# Side-chain replacements in a minibinder against a polymerase beta nucleotidyltransferase domain-containing protein

The target is a bacterial polymerase beta nucleotidyltransferase domain-containing protein.

Target sequence: MSKFGLKAEVIEQMNNVFSRFKNIEKVLIYGSRAKGNFRYNSDIDLSLLGAISYNDLLKIEMQLDDLLLPYKIDLSVFEKIENEDLKEHIRRVGKVFAC

Starting binder sequence: PPGETPEERKERLALLRFQIYQAVKDYYKHYKIAKDHPDEKEKKEQKEILKEPLESREKFVKEYAPLAPEAKKHIEEMREMLKEVREGLAQ

In silico complex, binder last:
Amino acid sequence: MSKFGLKAEVIEQMNNVFSRFKNIEKVLIYGSRAKGNFRYNSDIDLSLLGAISYNDLLKIEMQLDDLLLPYKIDLSVFEKIENEDLKEHIRRVGKVFAC
Amino acid sequence: PPGETPEERKERLALLRFQIYQAVKDYYKHYKIAKDHPDEKEKKEQKEILKEPLESREKFVKEYAPLAPEAKKHIEEMREMLKEVREGLAQ
Repeated sequence: MSKFGLKAEVIEQMNNVFSRFKNIEKVLIYGSRAKGNFRYNSDIDLSLLGAISYNDLLKIEMQLDDLLLPYKIDLSVFEKIENEDLKEHIRRVGKVFAC
Repeated sequence: PPGETPEERKERLALLRFQIYQAVKDYYKHYKIAKDHPDEKEKKEQKEILKEPLESREKFVKEYAPLAPEAKKHIEEMREMLKEVREGLAQ
């Protein structure tokens, strides 16, 4: 078993997708998988740091969906999150998934 | 995969069906957002982005269909969604 309750293969496949987008400066994982209280079917909650447009996010989502992973991936752009409580939560508990 | 039992194969194909169906549904949702976008420049840009993933979704369905003949209804539903997208992106 690897980090965040995900196999190393899954993390590698996801990071291969992220590496195609130079404007991604960092990927943070948060939620239960970052805190360690996840279930086997918990969502993968990610927030992207960088100058990432909606169209970039659309491309990233389509390429992650191409992997046919057995997880729901919740993807956001950190700077565009309007909920300040969520942003503070991510700052506090977020861990580096990719940089 | 080598050593796979019939029950393990059945479970793997059921999971694959679910994964493909979700990928096609999510793709279709994004197409509907793009086609209804109020800004013509954004609409054109998003439609262009969605052309590339169309082929992969069509391939997923094409390769899956012979593996699960009992799933004819879901296969037809996915084909109809992808047909609508292909026709809409050609405009």

Every structure and outcome here is computed, not measured.

## Q19->M + Y27->G + F60->M

Q19->M + Y27->G + F60->M is predicted to be highly unfavorable for binding. In the starting binder, Q19 hydrogen-bonds to the backbone of target L68, Y27 rests against target M62, and F60 covers target D66 and L68. The variant cannot be placed reliably on the target, so its contacts are unknown. Removing two aromatic rings and a hydrogen-bonding amide may simply strip away too much at once.

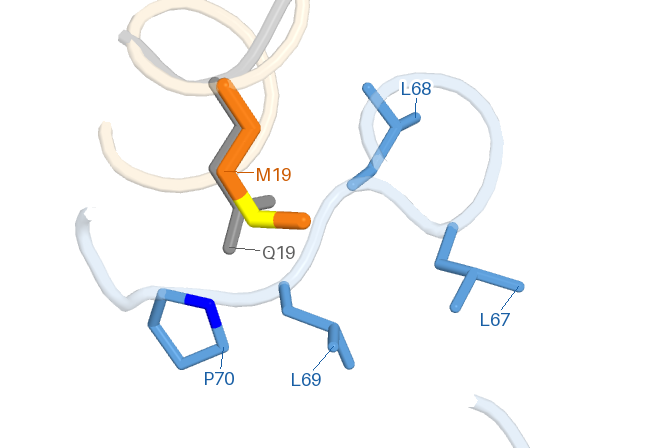
Q19->M laid onto the earlier pose near target L68, L69 and P70, with the old side chain gray, the new one orange and target residues blue. Throughout, dashed lines are the polar contacts of just the one model drawn; the text follows the consensus of the predictions, so the two can differ.

## Y27->M + R57->Y

Predicted engagement of the target wanes sharply with Y27->M + R57->Y, so the start remains the running best. Binder R57 forms a salt bridge with target D66 and a hydrogen bond to the backbone of target M62, the residue that binder Y27 touches. Tyrosine cannot supply arginine's positive charge, a plausible reason for the loss, although the variant has no dependable structure to check.

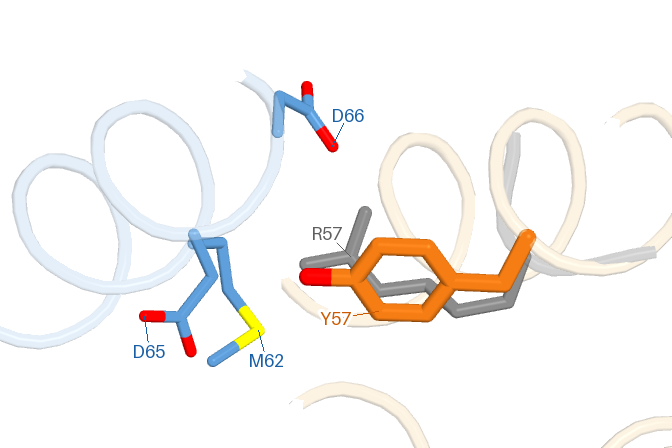
R57->Y laid onto the earlier pose, beside target M62, D65 and D66.

## F18->W + D26->N + S56->T

Against the running best, F18->W + D26->N + S56->T has a large advantage in predicted binding. Binder D26, on the first helix, puts a negative charge beside target D65. Asparagine is similar in size but neutral, and it turns that likely repulsion into a hydrogen bond.

Binder position 18 has no steady contact before or after, and T56 only grazes target D66, where S56 made a hydrogen bond. Charge relief is therefore the easiest explanation, though it is not isolated here. All three replacements carry forward.

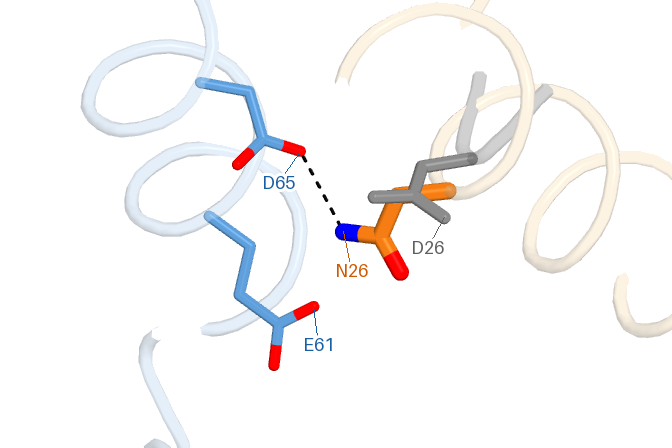
D26->N with target E61 and D65.

## A23->I + L50->W + F60->I

The computed effect of A23->I + L50->W + F60->I on binding is strongly unfavorable. In the running best, binder A23 just reaches target D65 and L68, L50 meets target L58, and F60 lies over target D66 and L68. No trustworthy arrangement emerges for the variant. The two larger side chains could crowd the interface, and losing the phenylalanine ring could leave a gap.

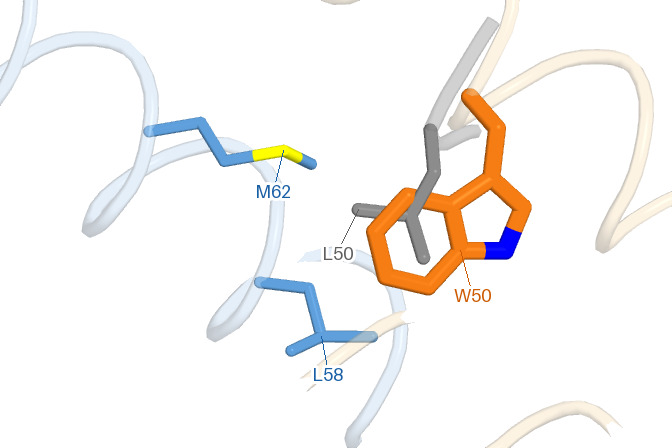
L50->W with target L58 and M62.

## Y21->M

Our model estimates that Y21->M boosts binding, and it joins the running best. Neither tyrosine nor methionine at this first-helix position touches the target consistently, so the contacts do not explain the gain.

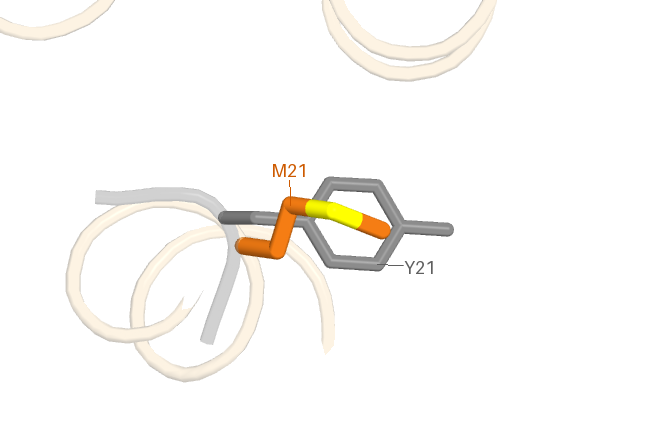
Y21->M, with no target residue near enough to draw.

## I49->D + F60->Y

The I49->D + F60->Y variant is expected to bind far less avidly than the running best. Binder I49, on the second helix, nestles among target N55, L58 and K59, whereas aspartate merely brushes K59. Apparently a nearby opposite charge does not repay the lost nonpolar packing.

Binder Y60 may share the blame, since it keeps target L68 but loses D66. Elsewhere, binder I20 leaves target L68, and I33 picks up target Y54.

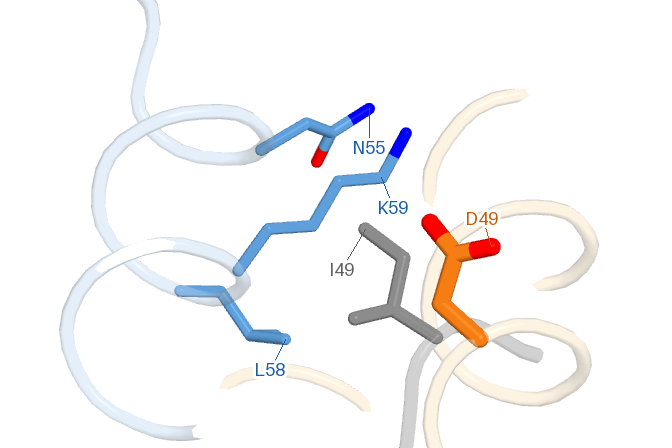
I49->D with target N55, L58 and K59.

## Q19->A + P66->K

Q19->A + P66->K is favorable for modelled binding, and both replacements carry forward. Binder Q19 touches target L68, L69 and P70 and hydrogen-bonds to the L68 backbone. Alanine keeps only the packing against L68, but binder L16 now reaches that leucine too.

A smaller side chain may let the first helix settle against the target loop. Binder position 66 has no steady contact either way, but removing a proline could stabilize the second helix.

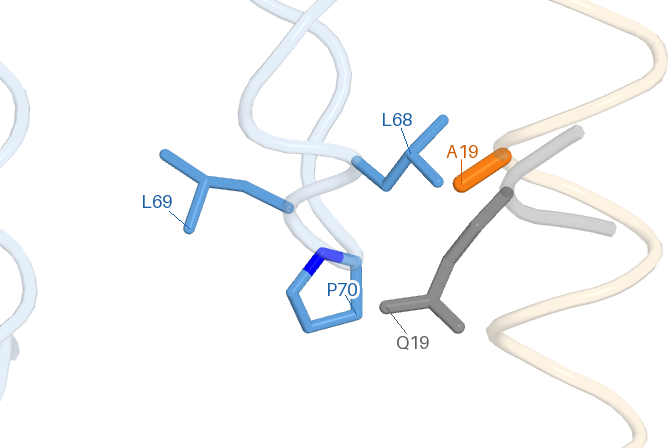
Q19->A with target L68, L69 and P70.

## L15->F + H30->F + E45->D

With L15->F + H30->F + E45->D, predicted engagement persists about unchanged, and the running best stays. Binder H30 hydrogen-bonds to target Y54 and E61 and touches L58. Phenylalanine exchanges those bonds for broader packing across target Y54, L58, E61 and M62.

Binder F15 meets target P70 as leucine did, the shorter D45 loses the hydrogen bond to target N55, and N26 loses its bond to target E61. Added packing may offset the missing polar contacts.

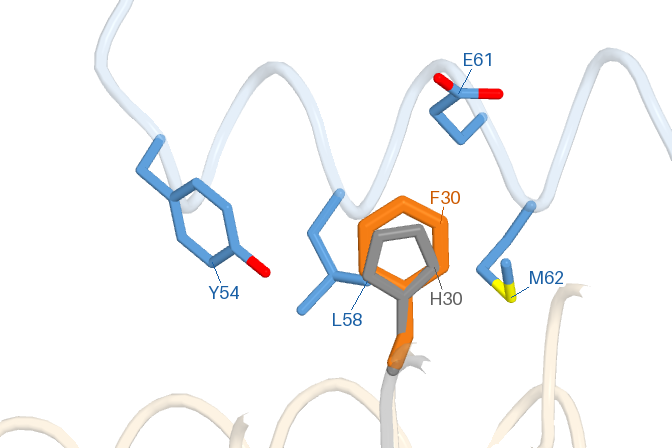
H30->F with target Y54, L58, E61 and M62.

## L15->K

L15->K ties with the running best in predicted binding and is not kept. Lysine leans on target P70 just as leucine does, probably through the hydrocarbon stretch of its side chain. This contact seems to accept quite different residues.

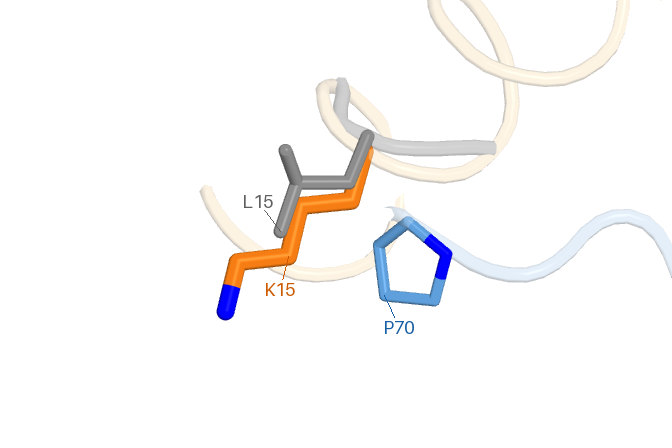
L15->K with target P70.

## Y27->W

The computed effect of Y27->W on binding is essentially null, so tyrosine stays. Both rings sit against target M62, and the larger one appears to add little. Binder E42 gains a hydrogen bond to target N55, while N26 loses one to target E61.

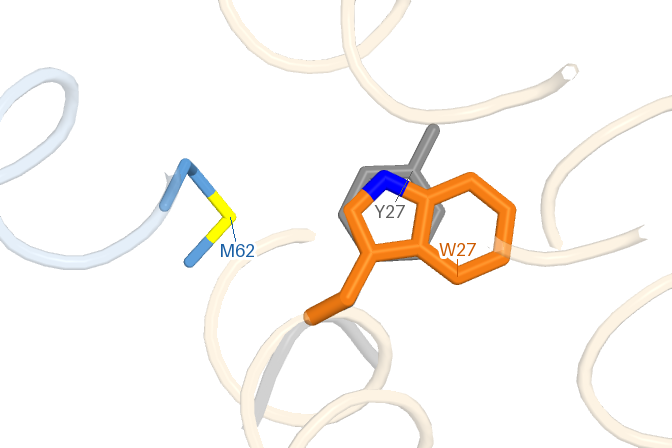
Y27->W with target M62.

## N26->Y + Q46->E

By our model's estimate, N26->Y + Q46->E diminishes binding. Binder N26 hydrogen-bonds to both target E61 and D65. Tyrosine keeps the E61 bond and lies against target E61 and M62, but it gives up D65, and binder H30 loses its own bond to E61.

Binder E46 retains target Y54 but loses glutamine's contact with L58, and it adds negative charge facing an acidic helix. Either replacement could be responsible.

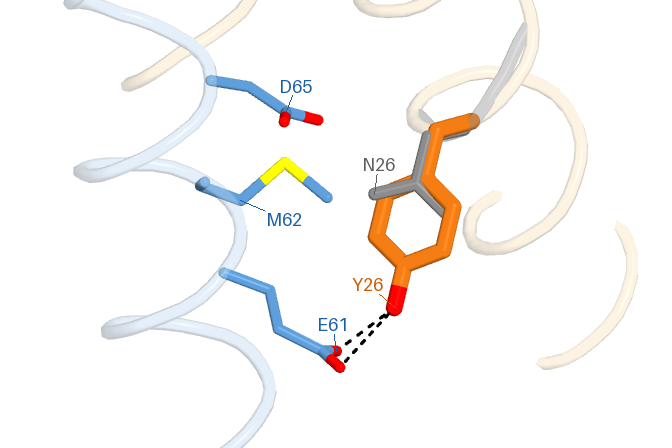
N26->Y with target E61, M62 and D65.

## A23->H

The A23->H variant is predicted to bind much less avidly than the running best. Locally it looks attractive: alanine hardly reaches target D65 and L68, while histidine presses against D65 and hydrogen-bonds to it. Binder E42 also gains a bond to target N55.

However, binder A19 loses target L68. A bulky residue at 23 may prop the helix away from the target loop, which would also fit the earlier variant containing A23->I. An extra hydrogen bond is no guarantee of a better interface.

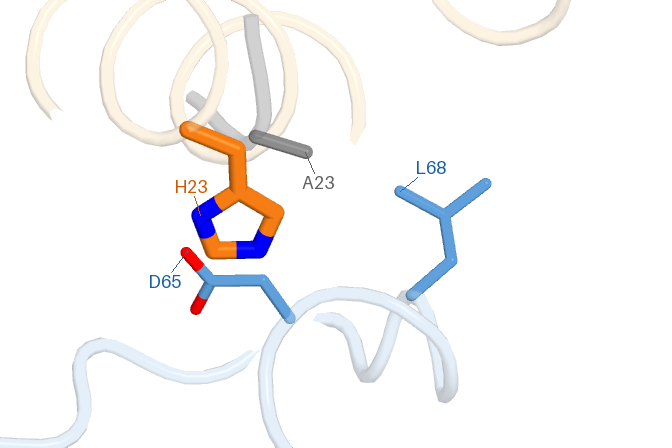
A23->H with target D65 and L68.

## A19->Q + Q46->I + F60->A

A19->Q + Q46->I + F60->A is very unfavorable for predicted binding. Restoring binder Q19 recovers the hydrogen bond to the backbone of target L68, but binder L16 loses that leucine. A60 no longer reaches target D66 or L68, I46 keeps target Y54 without L58, and N26 loses target E61.

Thinner packing around target L68 is a reasonable explanation. Every variant so far that alters F60 fares badly, though always alongside other replacements.

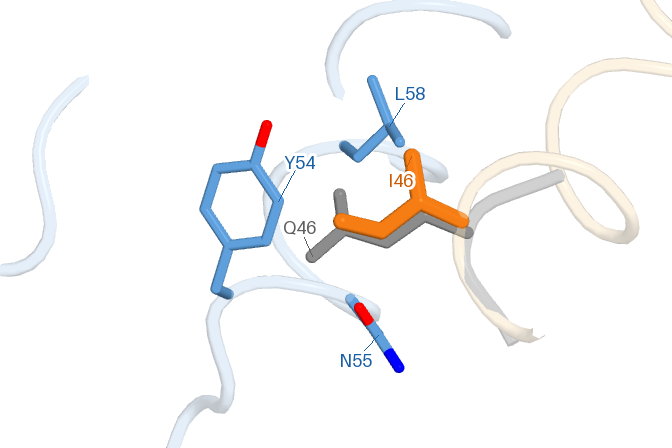
Q46->I with target Y54, N55 and L58.

## W18->D + A19->F

Modelled engagement falls steeply with W18->D + A19->F. Although binder W18 had no steady contact when introduced, in the running best it spreads across target P70, Y71 and K72. Aspartate loses all three.

Binder F19 meets target P70 and Y71 in place of alanine's contact with L68, which apparently does not compensate. Further along, binder N26 loses its bond to target E61 and E42 gains one to target N55.

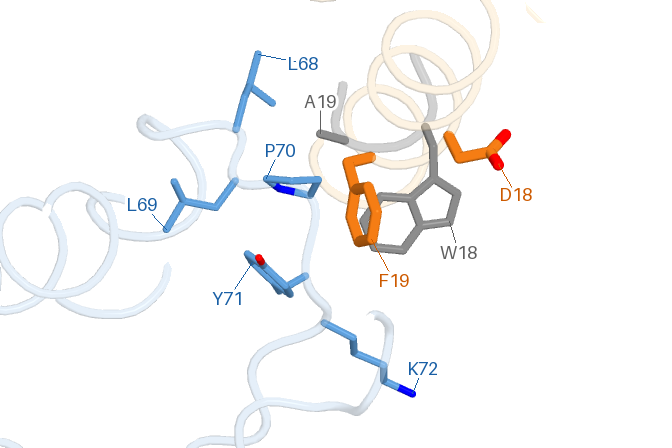
W18->D + A19->F with target L68 through K72.

## L15->I + N26->G + R57->G

Compared with L15->I + N26->G + R57->G, the running best has a large predicted advantage. The variant yields no reliable complex. Glycines remove the side chains that link binder N26 to target E61 and D65, and R57 to target M62 and D66, and they may also loosen both helices. They seem likelier causes than isoleucine at the tolerant position beside target P70.

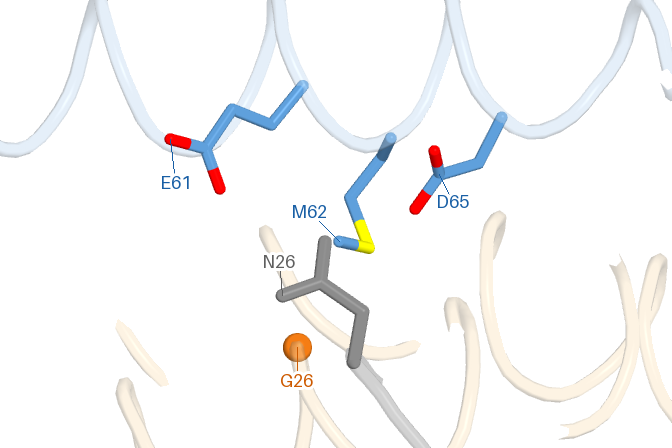
N26->G laid onto the earlier pose, beside target E61, M62 and D65.

## Y27->M + E45->D

Y27->M + E45->D has no clear effect on computed binding and is not kept. Methionine preserves the contact with target M62, so binder position 27 does not seem to need a ring. This points toward R57->Y as the main problem in the earlier pairing with Y27->M, although the surrounding sequence has since changed.

Binder D45 again gives up the bond to target N55, L16 loses target L68, and N26 loses target E61, all without evident net cost.

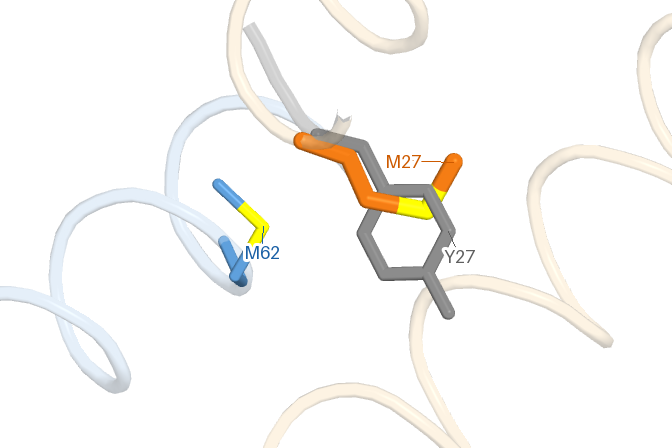
Y27->M with target M62.

## I20->Q

Our model estimates that I20->Q leaves binding about the same, so isoleucine stays. Glutamine still touches target L68, presumably with its methylene groups. Binder N26 loses its bond to target E61, which again looks dispensable.

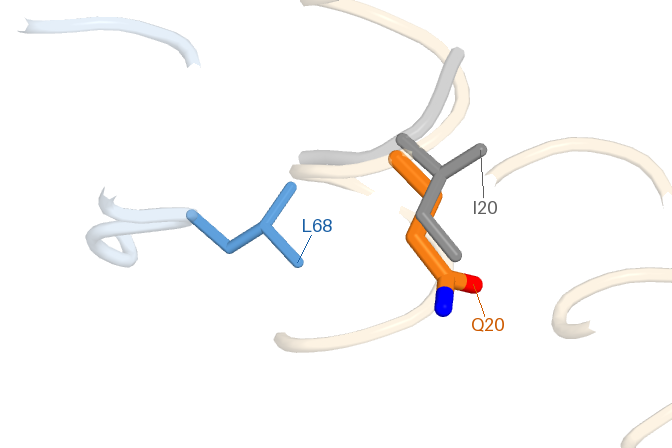
I20->Q with target L68.

## A19->R + Q46->M + Y64->L

The A19->R + Q46->M + Y64->L variant is expected to bind less avidly than the running best. Binder R19 makes a salt bridge with target D65, hydrogen-bonds to the backbone of target L69, and touches L69 and P70. In exchange, binder positions 16 and 19 both lose target L68, and W18 loses target K72.

Binder M46 keeps target Y54 but drops L58, while position 64 has no steady contact either way. The lost packing may outweigh the new polar bonds.

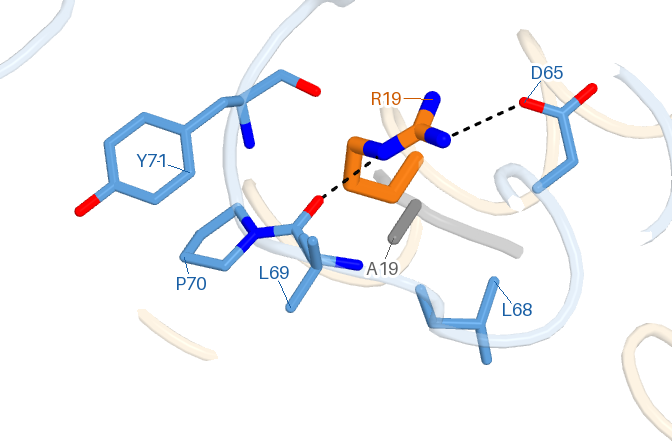
A19->R with target D65 and L68 through Y71.

## I20->L

I20->L is roughly neutral for predicted binding and is not kept. Leucine holds the same contact with target L68, as one might expect from an isomer of isoleucine. Binder H30 gains target M62, while N26 loses its bond to target E61.

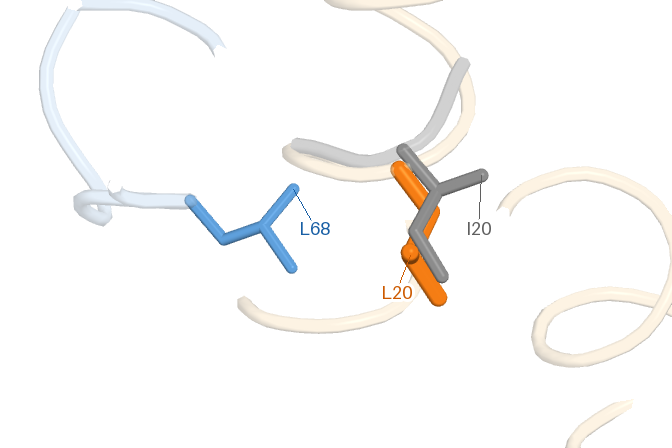
I20->L with target L68.

## The final design

The overall best carries F18->W + Q19->A + Y21->M + D26->N + S56->T + P66->K. Its predicted binding is far better than the start's, and its interface is modelled with confidence.

Final binder sequence: PPGETPEERKERLALLRWAIMQAVKNYYKHYKIAKDHPDEKEKKEQKEILKEPLETREKFVKEYAKLAPEAKKHIEEMREMLKEVREGLAQ

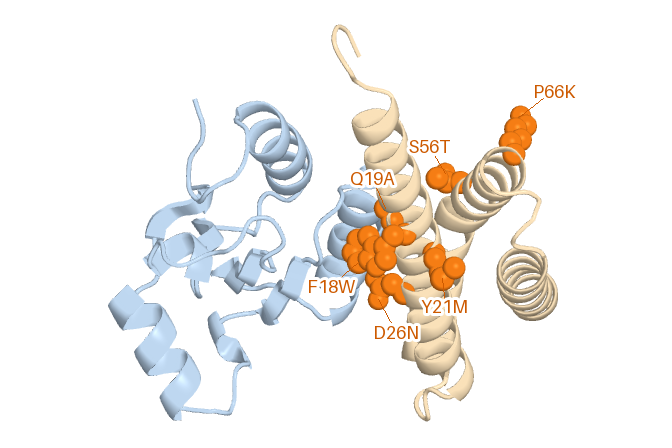
The whole final complex, with the target pale blue, the binder pale orange and side chains that differ from the start as orange spheres.

## What this target wants from a binder

Along the target's acidic stretch of E61, D65 and D66, the predictions favor neutral or positive hydrogen-bond donors: asparagine at binder position 26 and arginine at 57.

At the target loop from L68 to K72, they favor close packing. Binder W18 covers P70, Y71 and K72, while L16, A19, I20 and F60 surround target L68. Positions 19 and 23 do best as alanine, even when larger residues offer new polar bonds.

Along the target helix, the favored design holds L58 with binder H30, Q46, I49 and L50, and M62 with binder P53 and Y27. There is room for variation: position 27 tolerates tryptophan or methionine, 15 tolerates lysine or phenylalanine, and 20 tolerates glutamine or leucine. Methionine is preferred at 21 for reasons the contacts do not reveal.

The predictions argue against bulk at binder positions 19 and 23, acidic residues at 18, 26 and 49, and replacing Q46, R57 or F60. Apart from A23->H, these warnings come from combined replacements, so each is an inference about its position.